Engineer: What surface of the target does this binder cover?

Analyst: It lies across a patch of helices and loops, with both hydrophobic and charged side chains, on a probable molybdenum cofactor guanylyltransferase from an unclassified Leptolyngbya. Every structure and binding effect discussed here is a prediction, and none is a measurement.

Engineer: The target sequence is: MQRRSPEPKAVLILAGGRSSRMGQDKAQLPVHGIPLLRRVYEVAAAVSSTVAVVTPWPKRYQPLLPKSCRFIQEPLPAEGDKPLGPLVGLLRGLEWLQDESSEIFSTTGDAASSPWILLLACDLPRLNLETLQAGTTQLTAIPPDVLAFVPQSSEGWEPLCAFYRQDCLIALTTFVQRGGRSFQGWLGEVTVQPWNLGDRQVLFNCNTVEDWQKAEEQLED

The binder is a nanobody that starts as: EVQLVESGGGLVQAGGSLRLFCAASGFTVSSAYMAWLRQAPGKRREWVALINPDGETMYADSVKDRFTISRDNAKNTVSLQMNSLKPEDTAIYFCARYESFKQRLWGQGTQVTVSS

Predicted starting complex, target first:
């Protein structure tokens, strides 16, 4: 009896952006009284025993989450500047995992393919465990040269609810070092397999007051 | 049976202070993530402050440095000290216990009105 699905090596949650239209920290926006970061964390922790939040402000969010949650420090934005963006957040997370897993790699020695990481935005009020677990069950069948397993929409890739191999670190480092910052641009340079979601509502973001209102109304339903 | 009863609301002039209290029964406040929420007229409910089981606190940006959440484990209460009050702090304030994936609000809240 196969009771074990593969789990990603870690879940990385990106936190620390402010909504430019709302002027509020999206991670703190409550849906039915629960901050979005806490909601996303709860789902992430059910997917993997290793969950880390990537943020310029670890101390801001630490009281919201259990001590078992790890924090990865991003550089603070220069005064008046935007954060460097979610692609740099993924890069920082993969660098952290390389350092953390150097002991693990030396003890296992024979992994056939690079492990998978789940990347999540913090503003996903409709994220659910069933959809993420369905994604994790597909990972072992993905060829080793595929670096990312990403939902697709009519507007391009949806990179902030998606799986990335640890081996992305090499290609991503090169892309960022030459000045690249675009997720869509980077994903155009690596082999990506589309992730066909059973429930596309998991991709719903809270970017405006209207989005937040919709999230509150629909979840009560 | 879990119950949360808020008290301490009232009318206060801008710049003034007020302290809210939340009495809990049916569970121990020190074992839970406890929060204060508020709902202003015509607006959705928003969180204000939180205290976790380890005693660490978090505040919404709009109230940071003016409000202080604390708890009294012996009395099984949570309180919210509100200083430098502004008219935009006018709201019904609710005490809440956070649960995984869901948050349940108990009690009817306590009205705070800040006059200009």

Numbering runs sequentially along each chain, with no antibody scheme. Each round edits the working design, meaning the best so far. What does Y59M do in round one?

Analyst: It ranks better than the start and is kept. This CDR2 position only grazes target Gln28 with either side chain, so local contacts don't explain the gain. Elsewhere, binder Phe101 picks up target Val31 and Ile34, binder Arg104 gains a hydrogen bond to the backbone of target His32, and binder Tyr98 loses target Pro35.

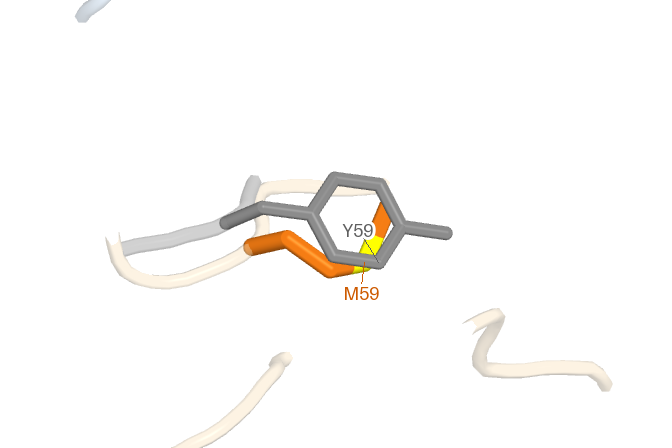
Y59M is shown with the old side chain gray and the new one orange; target residues, blue in close-ups, are too distant to appear here. The close-ups each come from a single predicted structure, whose polar contacts are dashed; the text goes by what most predictions agree on, which may be fewer bonds.

Engineer: How about Y33E+D54E+R104Y in round two?

Analyst: It scores far below the working design, and no reliable binding pose emerges. Beforehand, binder Tyr33 in CDR1 and Arg104 in CDR3 hydrogen-bond to the target backbone at Leu65 and His32, respectively, while Asp54 in CDR2 pairs with target Lys67. All three links are put at risk, so no single edit takes the blame.

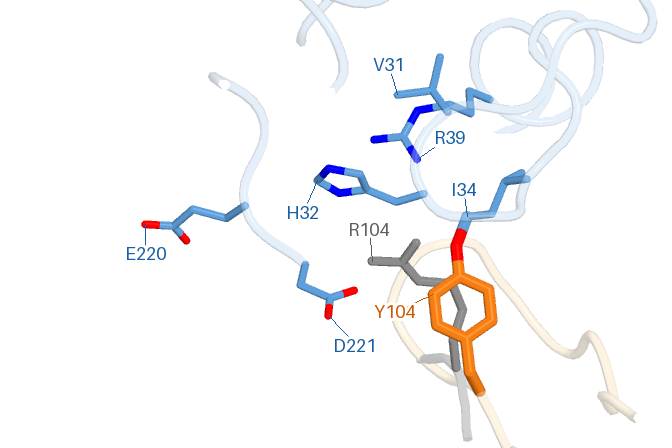
R104Y is shown with target residues including His32, Ile34 and Arg39.

Engineer: And N52L+S100Q+R104K in round three?

Analyst: Predicted affinity falls sharply, with no trustworthy placement of the binder. Its Asn52 in CDR2 normally hydrogen-bonds to the backbone of target Pro63, which a leucine side chain cannot do. That may matter, as may replacing Arg104 or enlarging Ser100, a CDR3 residue that just brushes target Glu42.

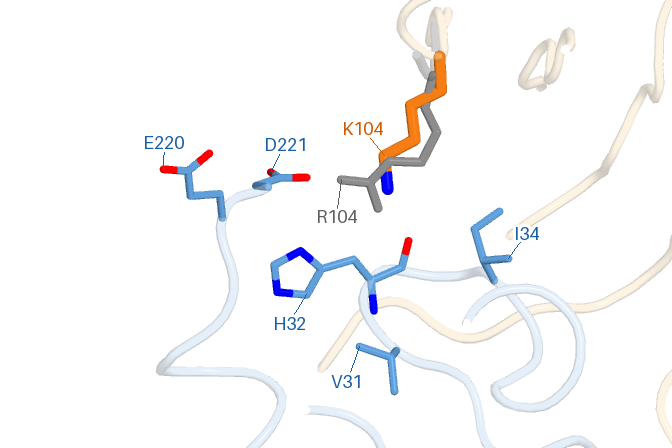
R104K is overlaid on the earlier design's pose near target Val31, His32 and Ile34.

Engineer: Round four is Y98W. What happens?

Analyst: It outperforms the working design in silico and joins Y59M. Tyrosine at this CDR3 position rests on target Ile34, whereas tryptophan also reaches Pro35 and Arg38. The larger ring probably covers this stretch of the target more fully.

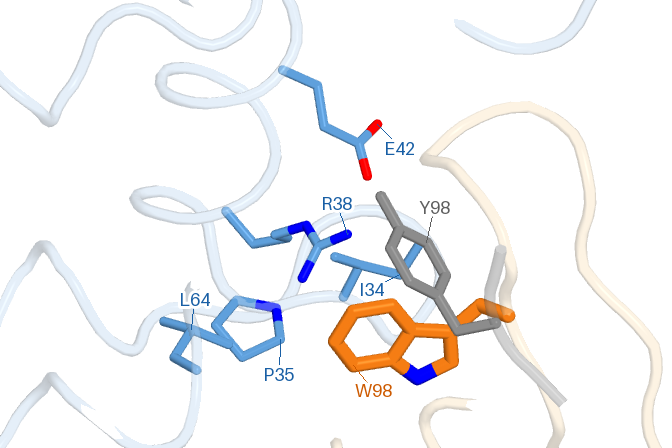
Y98W appears beside target Ile34, Pro35 and Arg38.

Engineer: What does Y33F do in round five?

Analyst: It ranks worse. Binder Tyr33 now lies against target Arg38 and hydrogen-bonds to both that residue and the Leu65 backbone. Phenylalanine touches target Arg38, Leu64, Leu65 and Pro66, but lacks the hydroxyl for those bonds. A salt bridge from binder Arg44 to target Glu216 also goes. In this setting, the added packing apparently doesn't repay the losses.

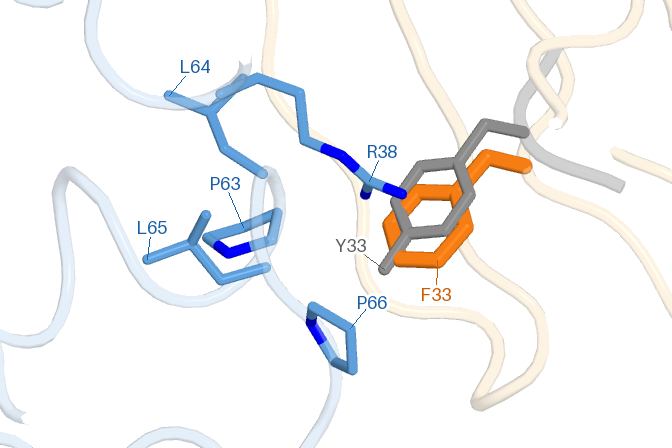
Y33F is drawn with target Arg38 and Pro63 through Pro66.

Engineer: And in round six, as part of Y33F+E56L+K102F?

Analyst: The combination underperforms in silico. Binder Phe33 makes the same trade of hydrogen bonds for packing. Leu56 in CDR2 adds target Gln62 to the existing Pro63 contact, and Phe102 in CDR3 meets target Arg39, where lysine only skims Asp221. More contacts don't guarantee a better design.

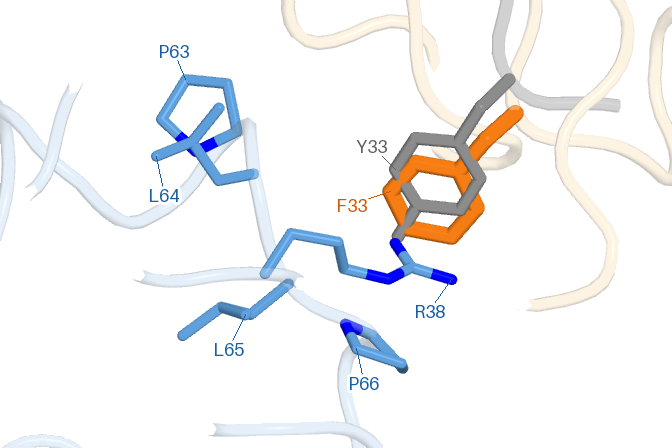
Y33F is shown among target Arg38, Leu64, Leu65 and Pro66.

Engineer: What comes of L50F in round seven?

Analyst: It ranks far worse, and the binder's position becomes uncertain. Leu50 in CDR2 sits against target Pro63. A rigid aromatic ring may be too bulky for that space, even though it is hydrophobic too.

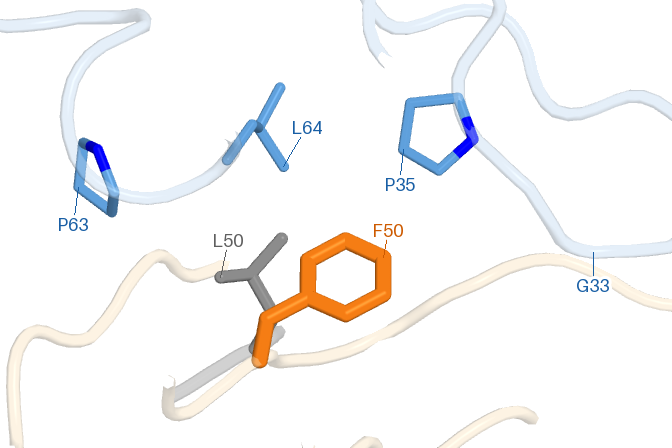
L50F is drawn with target Gly33, Pro35, Pro63 and Leu64.

Engineer: Round eight tries D54E alone. How does it fare?

Analyst: Predicted affinity is essentially unchanged, and the edit isn't adopted. Binder Asp54 forms a salt bridge with target Lys67, while the longer glutamate simply leans on that lysine. The bridge therefore seems dispensable.

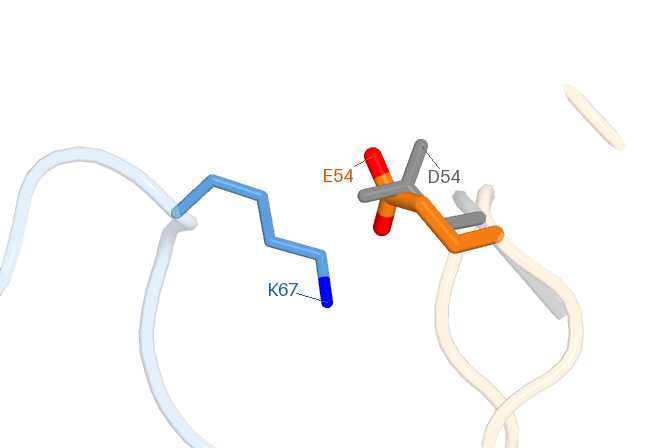
D54E appears next to target Lys67.

Engineer: What about Y33R+L50Y+E56D in round nine?

Analyst: It scores far below the working design, without a dependable pose. Arginine would bring positive charge toward target Arg38, tyrosine would put another ring against target Pro63, and aspartate shortens a side chain resting on that same proline. Any of these could contribute.

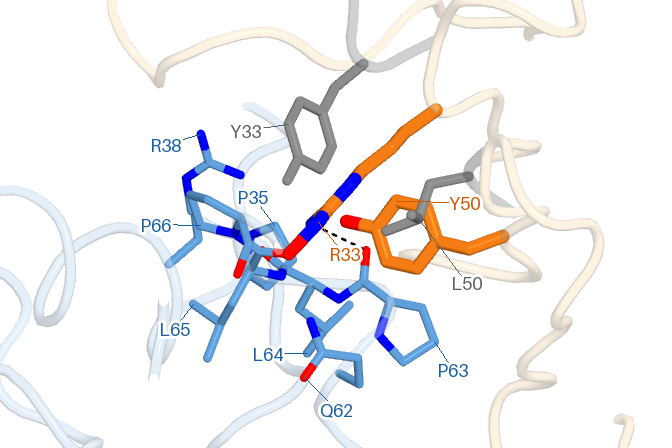
Y33R+L50Y is shown with target residues including Arg38, Pro63 and Leu64.

Engineer: And M58A in round ten?

Analyst: Predicted affinity falls. Binder Met58 in CDR2 spans target Gln28 and Pro63, but alanine reaches only the proline. Framework Trp47 also loses its hydrogen bond to the backbone of target Gln28, though it gains contact with Leu64. A looser hold around Gln28 is a plausible cause.

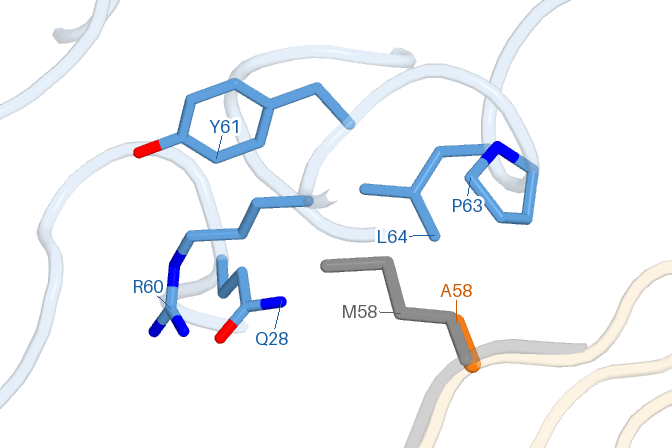
M58A is drawn near target Gln28, Pro63 and Leu64.

Engineer: Round eleven takes Y33R by itself. What is the result?

Analyst: It underperforms heavily in silico, leaving no convincing pose. This edit alone is thus enough for a large loss. Repulsion from target Arg38 is possible, but so is simply losing the aromatic ring, which would also fit the variant carrying glutamate here.

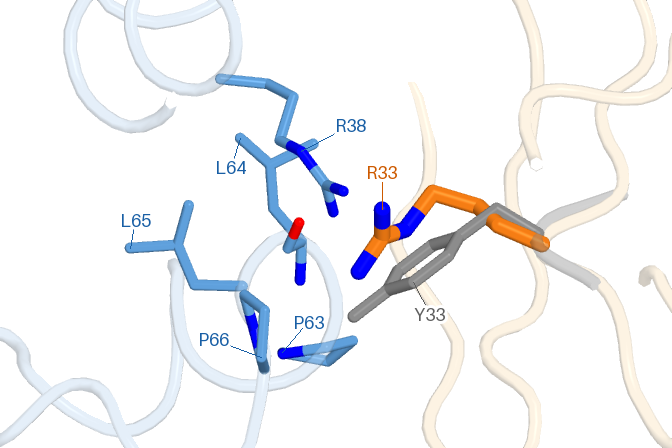
Y33R is overlaid on the earlier design's pose beside target Arg38 and Leu65.

Engineer: What does N52R+S100A+F101Y do in round twelve?

Analyst: It ranks far worse, and the complex can't be modelled with confidence. In the working design, Phe101 in CDR3 nestles against target Ile34 and Arg39, with its backbone bonded to Glu42. An added hydroxyl might fit poorly there. However, binder Asn52 and Ser100 change too, so the cause stays open.

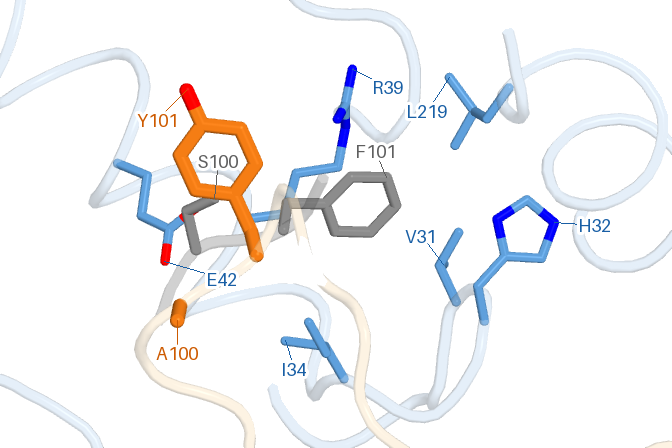
S100A+F101Y is overlaid on the earlier design's pose near target Ile34, Arg39 and Glu42.

Engineer: How about E56W in round thirteen?

Analyst: Predicted affinity falls steeply, and no clear binding mode remains. Binder Glu56 lies against target Pro63, and tryptophan may be too large to take its place.

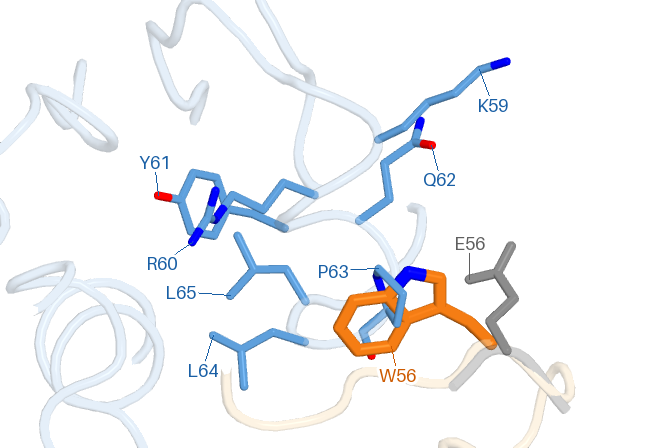
E56W is overlaid on the earlier design's pose alongside target Lys59 through Leu65.

Engineer: Round fourteen combines Y33F+D54E+K102F. Where does it land?

Analyst: It scores above the working design, so all three edits carry forward. Binder Phe33 again contacts target Arg38 and Leu64 through Pro66, Glu54 leans on target Lys67, and Phe102 has no consistent partner. Elsewhere, framework Arg45 gains packing with target Gly33, and framework Trp47 gains a backbone hydrogen bond to it. Binder Arg104 swaps its bond to target His32 for a salt bridge with Glu42. Y33F alone ranks worse and D54E alone is neutral, so the benefit may come from a shift in the overall fit, with no single edit shown to cause it.

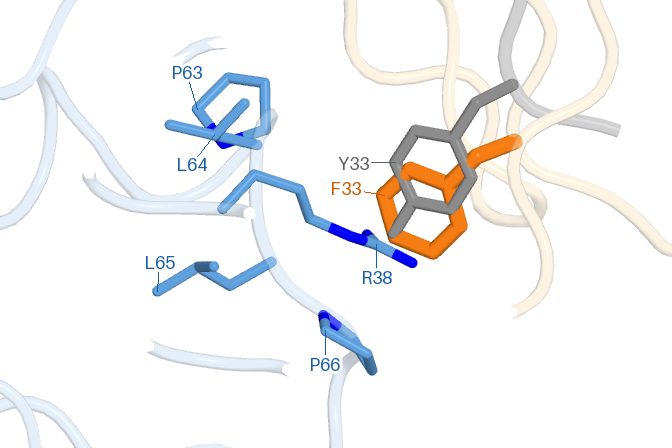
Y33F appears with target Arg38, Pro63, Leu64, Leu65 and Pro66.

Engineer: What about E56L+M58A+Q103K in round fifteen?

Analyst: It ranks about level with the new working design and isn't kept. Binder Leu56 retains target Pro63, while Ala58 keeps that proline but gives up Gln28 and Leu64. Position 103 in CDR3 makes no lasting contact either way. Binder Arg45 loses its packing on target Gly33, and binder Arg104 returns from target Glu42 to His32.

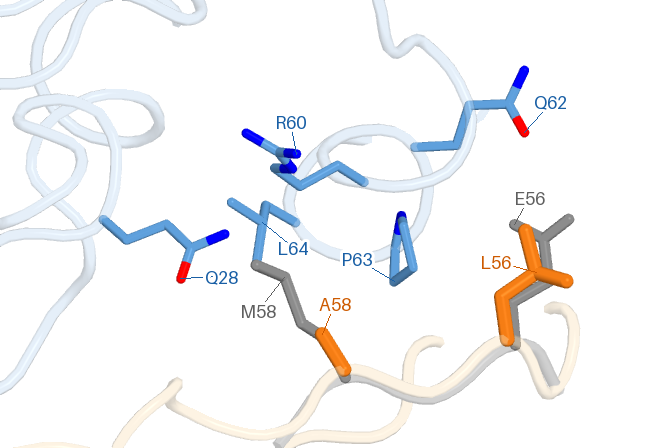
E56L+M58A is shown with target Gln28, Pro63 and Leu64.

Engineer: And M58A alone on this working design, in round sixteen?

Analyst: It scores far below. Ala58 again sheds target Gln28 and Leu64, with the same changes at binder Arg45 and Arg104. Comparison with round fifteen suggests that E56L, Q103K or both offset the loss of methionine, although the contacts don't show how.

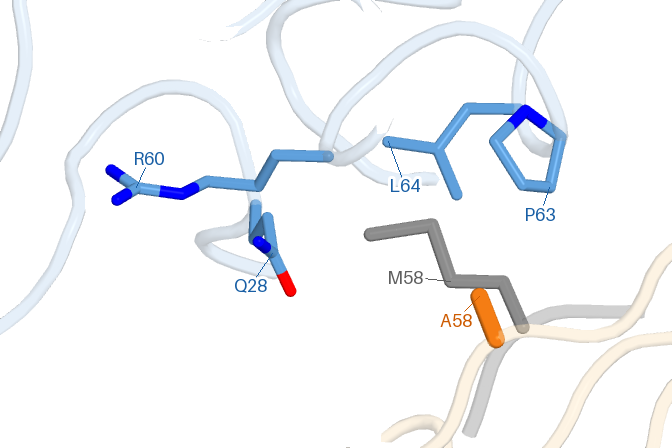
M58A appears beside target Gln28, Arg60, Pro63 and Leu64.

Engineer: Round seventeen is E56L+M58A+R104V. How does that do?

Analyst: Predicted affinity rises, and all three edits are kept. Binder Leu56 and Ala58 both rest on target Pro63, with methionine's other contacts gone. Val104 only grazes target Ile34. It gives up arginine's salt bridge with target Glu42, but also removes a positive charge close to target Arg39. Meanwhile, binder Phe101 gains target Val31, Ile34 and Leu219. Valine may let that ring settle in, though the comparison with round fifteen doesn't isolate R104V, because position 103 differs too.

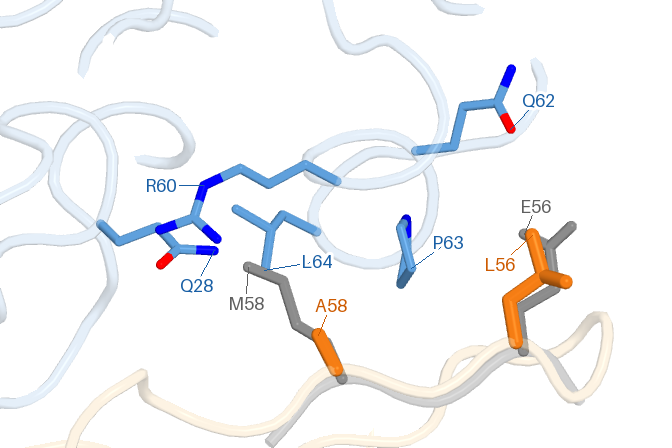
E56L+M58A is drawn with target Gln28, Arg60, Gln62, Pro63 and Leu64.

Engineer: Which design is best overall?

Analyst: That one, carrying Y33F+D54E+E56L+M58A+Y59M+Y98W+K102F+R104V. It ranks far better than the start, and its interface is predicted with confidence.

Its sequence is: EVQLVESGGGLVQAGGSLRLFCAASGFTVSSAFMAWLRQAPGKRREWVALINPEGLTAMADSVKDRFTISRDNAKNTVSLQMNSLKPEDTAIYFCARWESFFQVLWGQGTQVTVSS

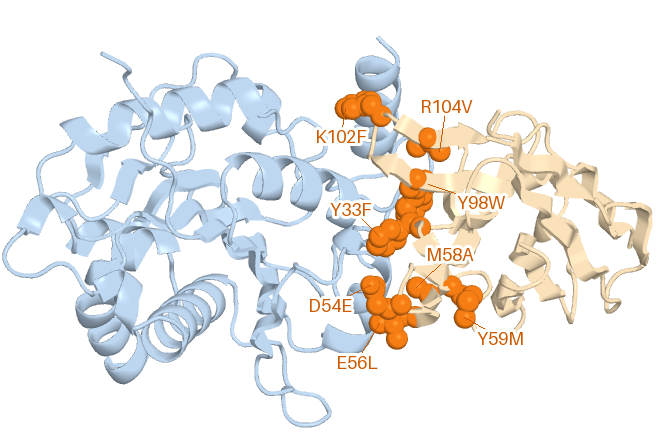
The final complex shows the target in pale blue and the binder in pale orange, with side chains that differ from the start as orange spheres.

Engineer: So what does this target want from a binder?

Analyst: The predictions favor aromatic cover around the target loop from Pro30 to Pro35, supplied by binder Trp47, Trp98 and Phe101, with backbone hydrogen bonds from the framework to target Gly33. They also favor a ring at binder position 33 against target Arg38: tyrosine wins the direct comparison, while phenylalanine advances only alongside D54E+K102F. Around target Pro63, the best design uses modest aliphatic side chains, Leu50, Leu56 and Ala58. Salt bridges from binder Arg44 to target Glu216 and from binder Asp61 to target Arg60 complete the picture.

The predictions disfavor arginine at binder position 33, bulky rings at 50 or 56, and trimming Met58 on its own. Asn52 is prudent to keep, though it is only ever replaced in combinations. Above all, edits need judging in context, since two that lower predicted affinity alone both belong to the best design.